Design log: an antibody Fv against a DUF1508 domain-containing protein

The target was the DUF1508 domain-containing protein from Pricia.
Target sequence: MIKITQIDNGHQFEVQTQNGDTLLTSIAYMDKDKMDETIQNLLAVNANKNHFERRTNTEGKFIFSLKDDSGSTIGHSELYDSEAGMENGIKNLGKNLS
Starting antibody, heavy then light chain, each numbered sequentially from its first residue: VH: QVQLQESGPGLVAPSQSLSITCTVSGFSLTDDRVNWVRQPPGKGLEWLGMILTLGKTYYNSALKSRLSISKDNSKSQVFLKMNSLHTDDTARYYCARLDGSYMGYWGQGTTLTVSS VL: DIVLTQSPASLSASVGETVTITCRASGNIDDYLAWYQQKQGKSPQLLVYSANFLADGVPSRFSGSGSGTQYSLKINSLQPEDFGSYYCQHLHDGRATFGGGTKLEIK

Modelled complex:
Amino acid sequence: MIKITQIDNGHQFEVQTQNGDTLLTSIAYMDKDKMDETIQNLLAVNANKNHFERRTNTEGKFIFSLKDDSGSTIGHSELYDSEAGMENGIKNLGKNLS
Amino acid sequence: QVQLQESGPGLVAPSQSLSITCTVSGFSLTDDRVNWVRQPPGKGLEWLGMILTLGKTYYNSALKSRLSISKDNSKSQVFLKMNSLHTDDTARYYCARLDGSYMGYWGQGTTLTVSS
Amino acid sequence: DIVLTQSPASLSASVGETVTITCRASGNIDDYLAWYQQKQGKSPQLLVYSANFLADGVPSRFSGSGSGTQYSLKINSLQPEDFGSYYCQHLHDGRATFGGGTKLEIK
Repeated sequence: MIKITQIDNGHQFEVQTQNGDTLLTSIAYMDKDKMDETIQNLLAVNANKNHFERRTNTEGKFIFSLKDDSGSTIGHSELYDSEAGMENGIKNLGKNLS
Repeated sequence: QVQLQESGPGLVAPSQSLSITCTVSGFSLTDDRVNWVRQPPGKGLEWLGMILTLGKTYYNSALKSRLSISKDNSKSQVFLKMNSLHTDDTARYYCARLDGSYMGYWGQGTTLTVSS
Repeated sequence: DIVLTQSPASLSASVGETVTITCRASGNIDDYLAWYQQKQGKSPQLLVYSANFLADGVPSRFSGSGSGTQYSLKINSLQPEDFGSYYCQHLHDGRATFGGGTKLEIK
């Protein structure tokens, strides 16, 4: 599910499970039309595979970023305690975008 | 197994054109993007361009007027064309798959020598 | 466009020493920095992505760090097989940039 939020510096979307758990938080968009276009591309593109970049923070937690086809960042995951948890989060994100 | 393999002419005269083919296996060009990178002898890596899954291309701005990247998804091939060759274009030419924002898989490269 | 400046351009060190190679970006790259190792006559191989994530099969003596515009690759306890060149790389909006490289010689 996609949930759109208006924030102080523009607009943001989240991809959530049916239970409301956040899988991905987008970057901030100053231009709502740009955000809406990004969302439509994510939802409409069955032929494009989602591209991910994995990393750790300074506390050793795991994060993934969703990348578009050009390699630009669309959004970031929440923190995971393990690499296996992060990988499951990636799998769940794919299910909730299809 | 993800693999990329470059093939090209080896030796070309100045002012002619280069055509190099990258043949990929273990993934589909409809799913992943491919970069071209070159390395002159004894020098560093220089990014040339990239082709996206739907065919949009990006080029090194300094070389854009001479570069063309295309692909054939059904043949699993990506093509690099460079016109108006100079001896400075002598290099090893690589193709590499983009994973996220980094190049996780590289071909072994093919050497081009531009010489009279 | 982002320019990546690596230092040093070349470096000599003994087996067992620890070395650090730096990569400075001309603007904030949000930790989207990769490091590659290239051994003589071979293709580049990914070592680190996203500033600090080791690629599969990379020995734990390699580590990446940094944020914003300043990034480092650290090699603890140098081994003879670590000889070669090292490159940093960033990609933004379809355009990749490599640092100028660091040649590591082991004596």
Every structure and every outcome below was computed; no binding was measured in an assay.

The first variant carried two mutations, heavy Asp32 to Tyr and light His92 to Asp. With them, the binder was predicted to bind the target far less avidly, and the working design stayed as it was. Heavy Asp32, in CDR-H1, had only grazed target His51, and light His92, in CDR-L3, had no steady contact with the target. The variant's modelled placement was too uncertain to read any new contacts from it, so the contacts do not explain the drop, and the two mutations could not be separated.

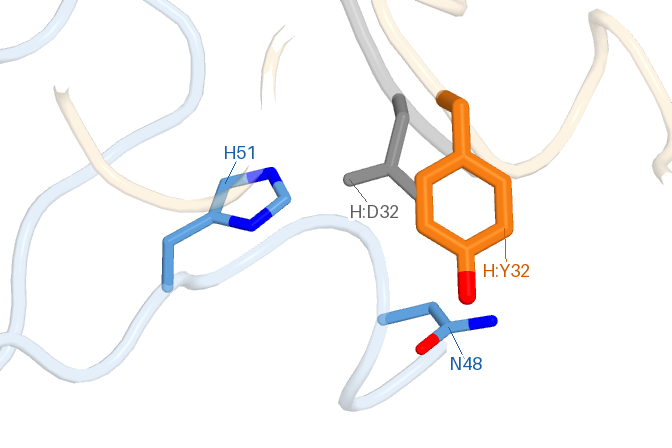
Heavy Asp32 to Tyr near target Asn48 and His51, with the old side chain in gray, the new one in orange and the target's residues in blue. These views use one predicted model apiece and draw its polar contacts as dashes; a bond that most other predictions lack is treated as absent in the text.

Next came heavy Arg33 to Tyr in CDR-H1 with heavy Ser101 to Gln in CDR-H3. Predicted binding with this pair worsened sharply, and the variant was set aside. Arg33 had hydrogen-bonded to target His51 and formed a salt bridge with target Asp69. Ser101 had hydrogen-bonded to target Glu53, through its backbone as well. The variant's pose was again too uncertain to trust. A likely part of the cost was the lost positive charge opposite Asp69, since Tyr cannot form a salt bridge, but the share due to Gln101 was unknown.

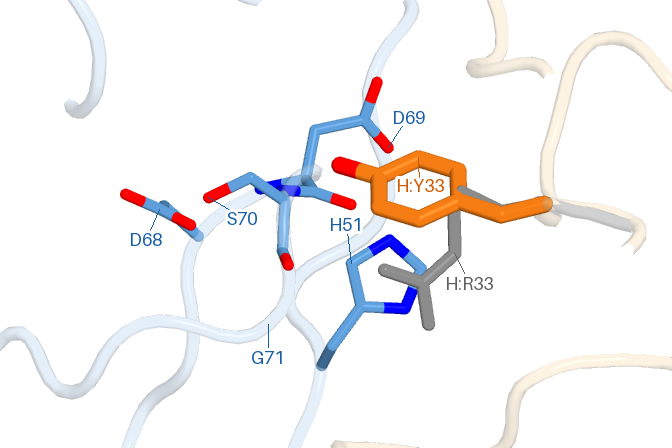
Heavy Arg33 to Tyr, laid onto the earlier design's pose, with target His51, Asp68, Asp69, Ser70 and Gly71.

The next variant joined heavy Leu52 to Thr in CDR-H2 with light Tyr32 to Glu in CDR-L1. Taken alone, it was predicted to bind the target more tightly than the working design, and it became the new working design. Leu52 had rested against target Asp69 and Ser70; Thr52 stayed against Asp69 and added a hydrogen bond to it. Light Tyr32 had lain against target Glu53, Ser65 and Lys67 and hydrogen-bonded to Ser65; Glu32 hydrogen-bonded to target Thr73 instead. The polar Thr probably suited the charged Asp69 better than Leu did. Nearby contacts also moved, with heavy Ser101 now bonded to target Lys67 rather than Glu53, so neither mutation could be credited by itself.

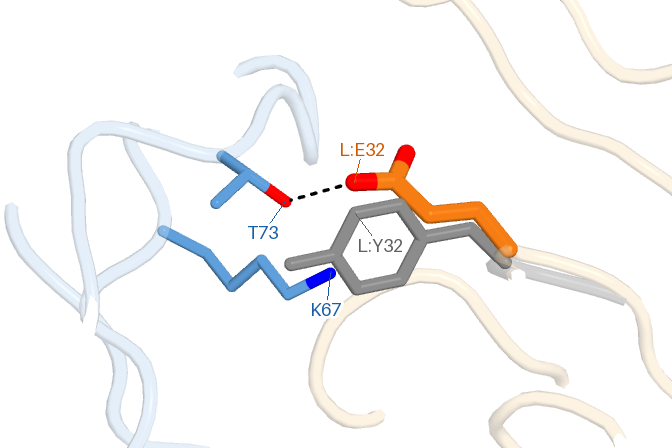
Light Tyr32 to Glu, with the old binder laid onto the new pose, near target Lys67 and Thr73.

Two CDR-L2 mutations followed, light Ser50 to Thr and light Phe53 to Asn. With both introduced, binding to the target was predicted to improve, and they were carried forward. Ser50 had hydrogen-bonded to target Glu53; Thr50 kept that bond and also touched target Arg55. Phe53 had lain across target Arg55 and Thr56; Asn53 kept its contact with Arg55 and hydrogen-bonded to the backbone of Thr56. Polar side chains probably fitted this polar stretch well. Light Glu32 also formed a salt bridge with target Lys67 in this model.

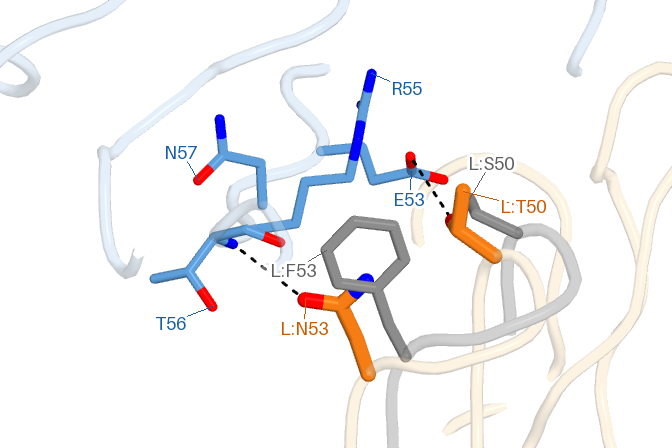
Light Ser50 to Thr and light Phe53 to Asn, with target Glu53, Arg55, Thr56 and Asn57.

Heavy Thr52 to Arg, in CDR-H2, was then paired with heavy Tyr102 to Leu, in CDR-H3. On introducing the two, what the prediction showed was much looser binding, and the working design was kept. Yet the contacts looked richer in places. Arg52 formed a salt bridge with target Asp69 and also reached Ser70, while Leu102 lay against target Glu53, which Tyr102 had hardly met. Against that, heavy Tyr58 lost its contact with target Ser70, and heavy Ser101 lost its bond to target Lys67. These losses may have mattered, but the contacts do not fully explain so large a drop.

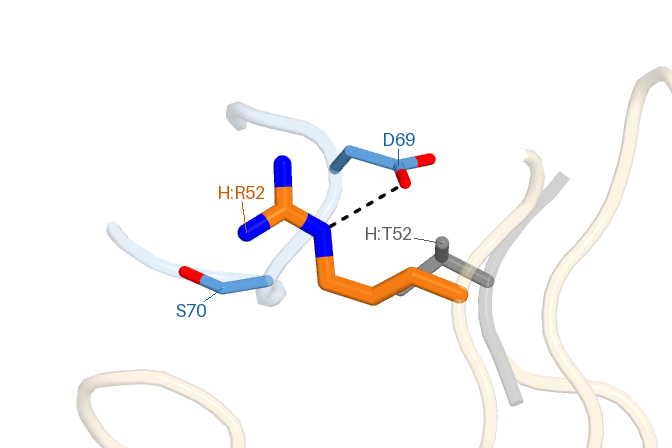
Heavy Thr52 to Arg beside target Asp69 and Ser70.

The next variant, with heavy Tyr58 to His in CDR-H2 and light His92 to Asp in CDR-L3, was built from the working design. Toward the target it was predicted to be the stronger binder, and it replaced the working design. Tyr58 had rested against target Ser70; His58 did the same and added a hydrogen bond to it, a plausible source of the gain. Light residue 92 had no steady contact before or after. Because Asp92 was accepted here, heavy Tyr32 became the likelier culprit in the first variant, although the surrounding design had since changed.

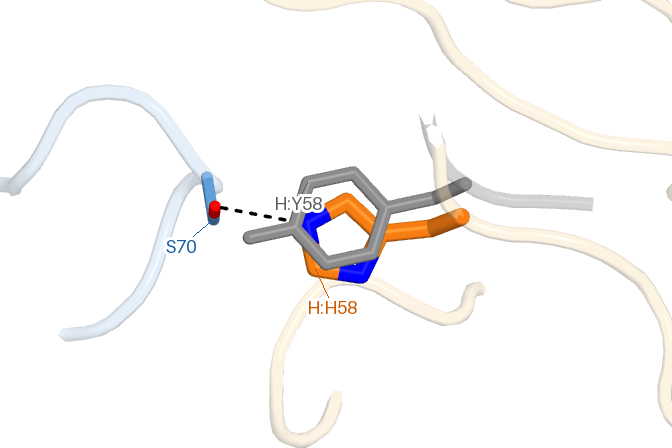
Heavy Tyr58 to His beside target Ser70.

Heavy Asp31 to Asn, in CDR-H1, came with light Leu91 to Phe, in CDR-L3. With this pair the binder was predicted to bind the target less avidly, and it was not adopted. Asp31 had only brushed target Lys49 and His51, whereas Asn31 hydrogen-bonded to Lys49. Leu91 had sat snugly against target Gly71, but Phe91 made only faint contact there. Light Glu32 also lost its bond to target Thr73 and came close to target Glu53, where like charges would be expected to repel. Which mutation caused the shift was not resolved.

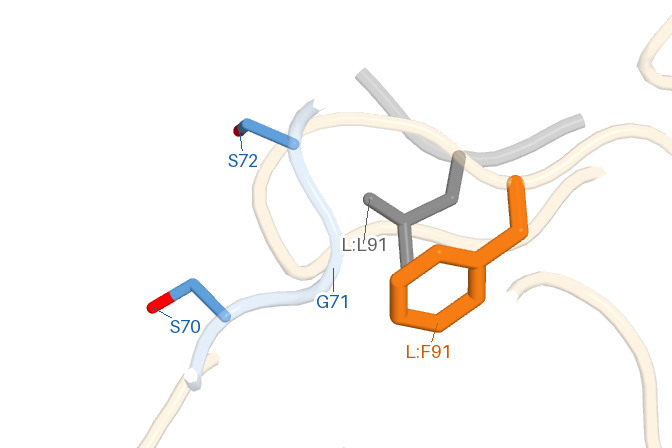
Light Leu91 to Phe near target Ser70, Gly71 and Ser72.

Heavy Gly100 to Pro, in CDR-H3, was tried with light Tyr49 to Asn, a framework position. Predicted binding with these mutations worsened greatly, and the working design stood. Pro100 gained contact with target His51, Phe52, Glu53 and Lys67, where Gly100 had made almost none. Tyr49 had lain against target Glu53 and hydrogen-bonded to the backbone of Arg54; Asn49 kept only a trace of the first contact. The smaller Asn probably gave up useful surface, though Pro100 may have contributed to the loss.

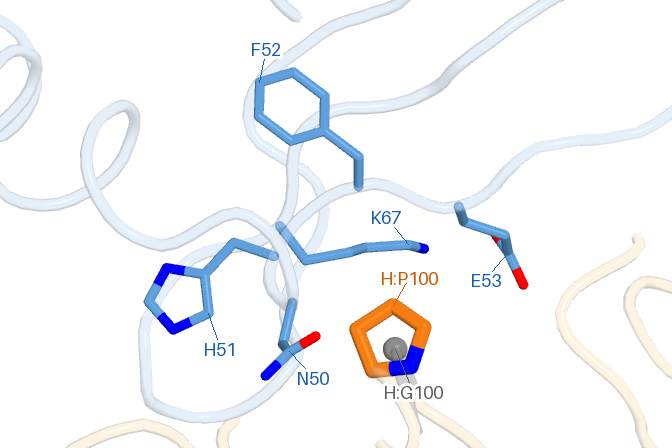
Heavy Gly100 to Pro with target Asn50, His51, Phe52, Glu53 and Lys67.

Heavy Gly100 was then changed to Phe, together with heavy Asp32 to His. Taken alone, this variant was predicted to bind the target far less tightly than the working design, which remained unchanged. His32 gained a hydrogen bond to target Asn50, and Phe100 spread over target residues Asn50 to Glu53 and Lys67. Meanwhile heavy Thr30 lost its backbone bond to target Lys49, and heavy Arg33 lost its contact with His51. The added bulk may have pushed these neighbors out of place.

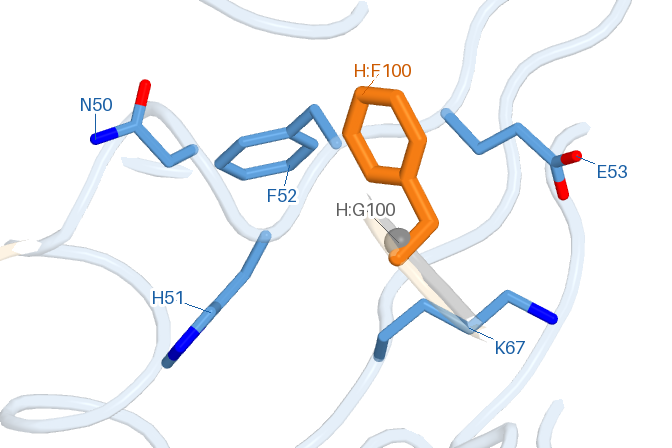
Heavy Gly100 to Phe with target Asn50, His51, Phe52, Glu53 and Lys67.

Heavy Tyr102 to Asn was combined with light Leu91 to Ser. With both introduced, binding to the target was predicted to weaken greatly, and neither was kept. Asn102 gained a hydrogen bond to target Glu53, which Tyr102 had scarcely met. Ser91, however, lost the contact Leu91 had made with target Gly71. The small polar Ser probably could not replace that nonpolar contact, though the effect of Asn102 was not isolated.

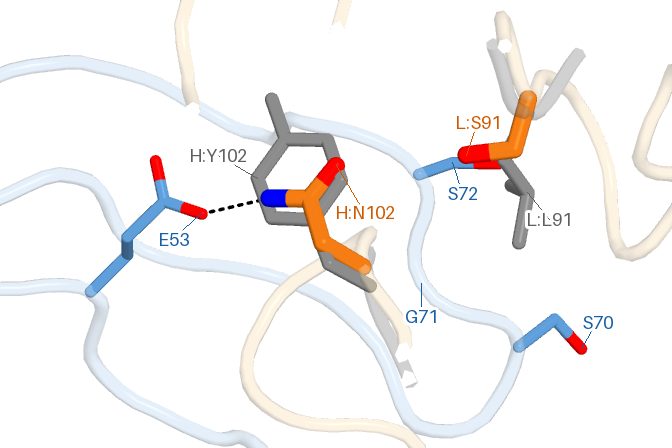
Heavy Tyr102 to Asn and light Leu91 to Ser, with target Glu53, Ser70, Gly71 and Ser72.

The next pair was heavy Thr30 to Ser in CDR-H1 and heavy Ser101 to Glu in CDR-H3. On introducing it, what the prediction showed was much looser binding, so the working design was retained. Thr30 had made a backbone hydrogen bond to target Lys49, and Ser30 made no steady contact. Ser101 had hydrogen-bonded to Lys67 and to the backbone of Gly71; Glu101 touched both residues but came close to target Glu53. Repulsion between the two acids is a likely reason, and the whole binder shifted on the target.

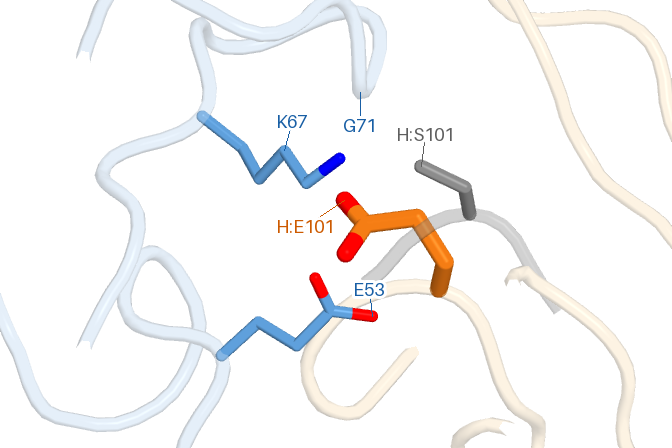
Heavy Ser101 to Glu near target Glu53, Lys67 and Gly71.

A variant with light Thr50 to Glu and light Leu91 to Ser was built from the working design. Toward the target it was predicted to be much the weaker binder, and it was dropped. Thr50 had hydrogen-bonded to target Glu53 and touched Arg55. Glu50 kept the Arg55 contact and gained a salt bridge with target Lys67, but placed its negative charge close to Glu53. Ser91 again left Gly71 uncovered. Like-charge repulsion and the lost nonpolar contact could each have contributed.

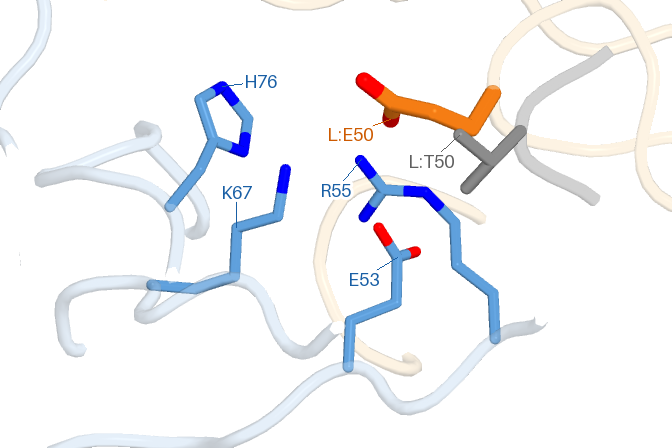
Light Thr50 to Glu with target Glu53, Arg55, Lys67 and His76.

Heavy Asp31 to Glu and heavy Thr53 to Ile were tested together. With them, the binder was predicted to bind the target less avidly, and the working design was unchanged. Glu31 made a backbone hydrogen bond to target Asn48. Thr53, in CDR-H2, had touched target Lys49 and Asp69 and bonded to Asp69 through both backbone and side chain; Ile53 kept the backbone bond but lost the other, along with the Lys49 contact. Ile has no polar group to offer Asp69, which probably counted against it.

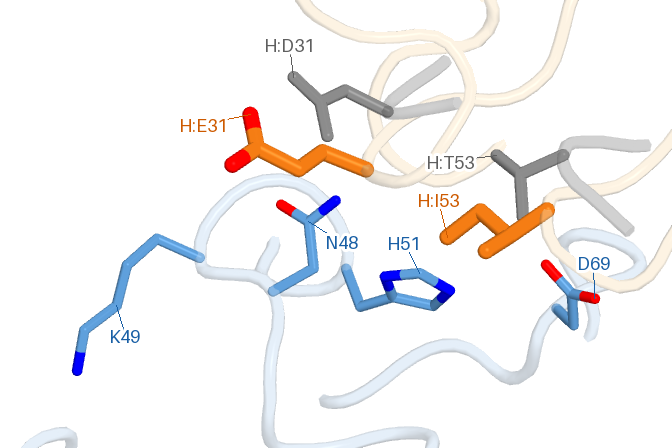
Heavy Asp31 to Glu and heavy Thr53 to Ile, with target Asn48, Lys49, His51 and Asp69.

Heavy Thr52 to Asn was paired with light Leu91 to Phe. Predicted binding with the pair worsened markedly, and it was not carried forward. Asn52 kept the contacts with target Asp69 and added a hydrogen bond to Ser70, while Phe91 lay against both Ser70 and Gly71. Elsewhere, light Glu32 again left Thr73 and neared Glu53, and light Tyr49 lost its contact with Glu53. The larger Phe may have disturbed its light-chain neighbors, but the local contacts alone do not account for the result.

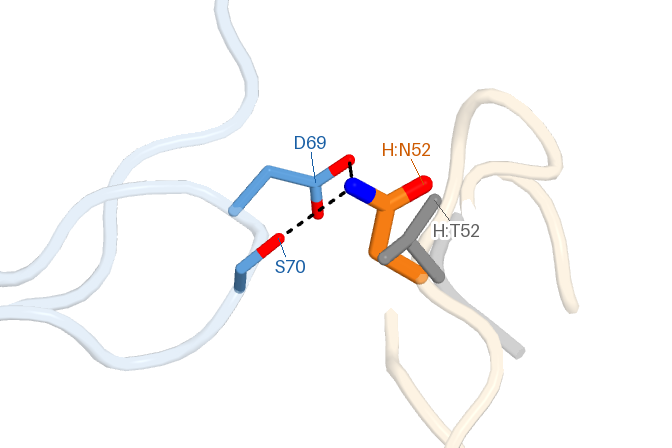
Heavy Thr52 to Asn beside target Asp69 and Ser70.

Heavy Leu54 to Gln, in CDR-H2, accompanied light Glu32 to Asn. Taken alone, this variant was predicted to bind the target less tightly than the working design, which was kept. Gln54 preserved the backbone hydrogen bond to target Asp69 that Leu54 had made. Asn32 exchanged the bond to target Thr73 for one to Lys67. Losing a negative charge near Lys67 may have hurt, and heavy His58 also lost its contact with target Ser70.

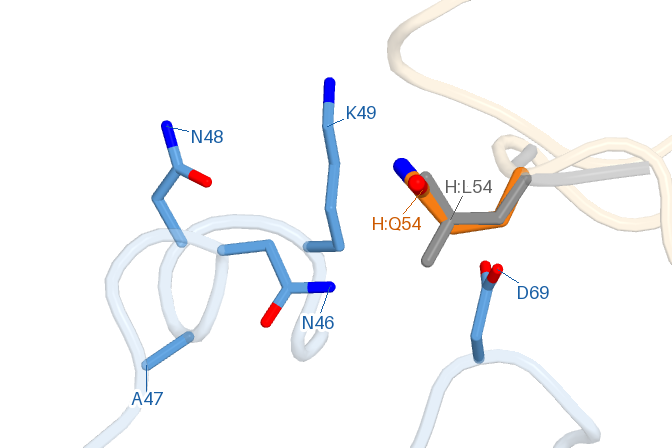
Heavy Leu54 to Gln with target Asn46, Ala47, Asn48, Lys49 and Asp69.

Heavy Leu98 to Val, in CDR-H3, was combined with light Leu91 to Trp. With both introduced, binding to the target was predicted to weaken greatly, and the working design stayed in place. Val98 lost the faint touch Leu98 had made with target Ser70 and Gly71. Trp91 kept its contact with Gly71 and hydrogen-bonded to the backbone of Ser70 and Gly71. But light Tyr49 lost both its contacts, with Glu53 and the Arg54 backbone, and heavy Arg33 lost touch with His51. The bulky Trp may have displaced them.

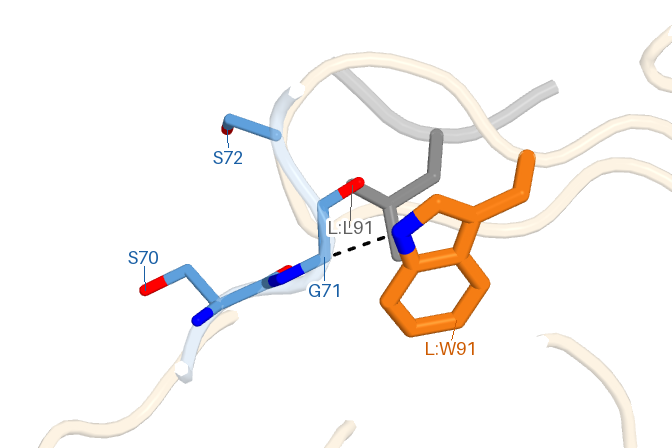
Light Leu91 to Trp with target Ser70, Gly71 and Ser72.

The best design overall was the one formed by the heavy Tyr58 to His and light His92 to Asp variant, predicted to bind far more strongly than the starting antibody: VH: QVQLQESGPGLVAPSQSLSITCTVSGFSLTDDRVNWVRQPPGKGLEWLGMITTLGKTHYNSALKSRLSISKDNSKSQVFLKMNSLHTDDTARYYCARLDGSYMGYWGQGTTLTVSS VL: DIVLTQSPASLSASVGETVTITCRASGNIDDELAWYQQKQGKSPQLLVYTANNLADGVPSRFSGSGSGTQYSLKINSLQPEDFGSYYCQHLDDGRATFGGGTKLEIK

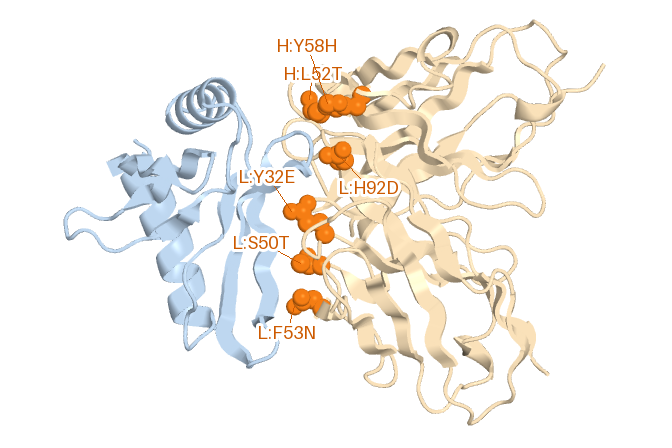
The whole final complex, with the target in pale blue, the binder in pale orange and the side chains that differ from the start shown as orange spheres.

For this target, the predictions favored a polar heavy chain around Asp69 and Ser70: Arg33, Thr52 and Thr53 at Asp69, and His58 at Ser70. More contact there was not enough, since Arg or Asn at heavy 52 ranked far lower, each alongside a second mutation. Heavy Ser101 served Lys67 and the Gly71 backbone, and both larger polar replacements, Gln and Glu, came with large losses. On the light chain, the predictions favored Glu32 near Thr73 and Lys67, Tyr49 at Glu53 and Arg54, and small polar Thr50 and Asn53 along Glu53 to Thr56. Light 91 appeared to want a mid-sized nonpolar side chain against Gly71: every variant with Phe, Ser or Trp there ranked lower, though never tested singly. The predictions advised against bulk at heavy Gly100 and against new acids close to Glu53, with the caution that every mutation here was tested in a pair.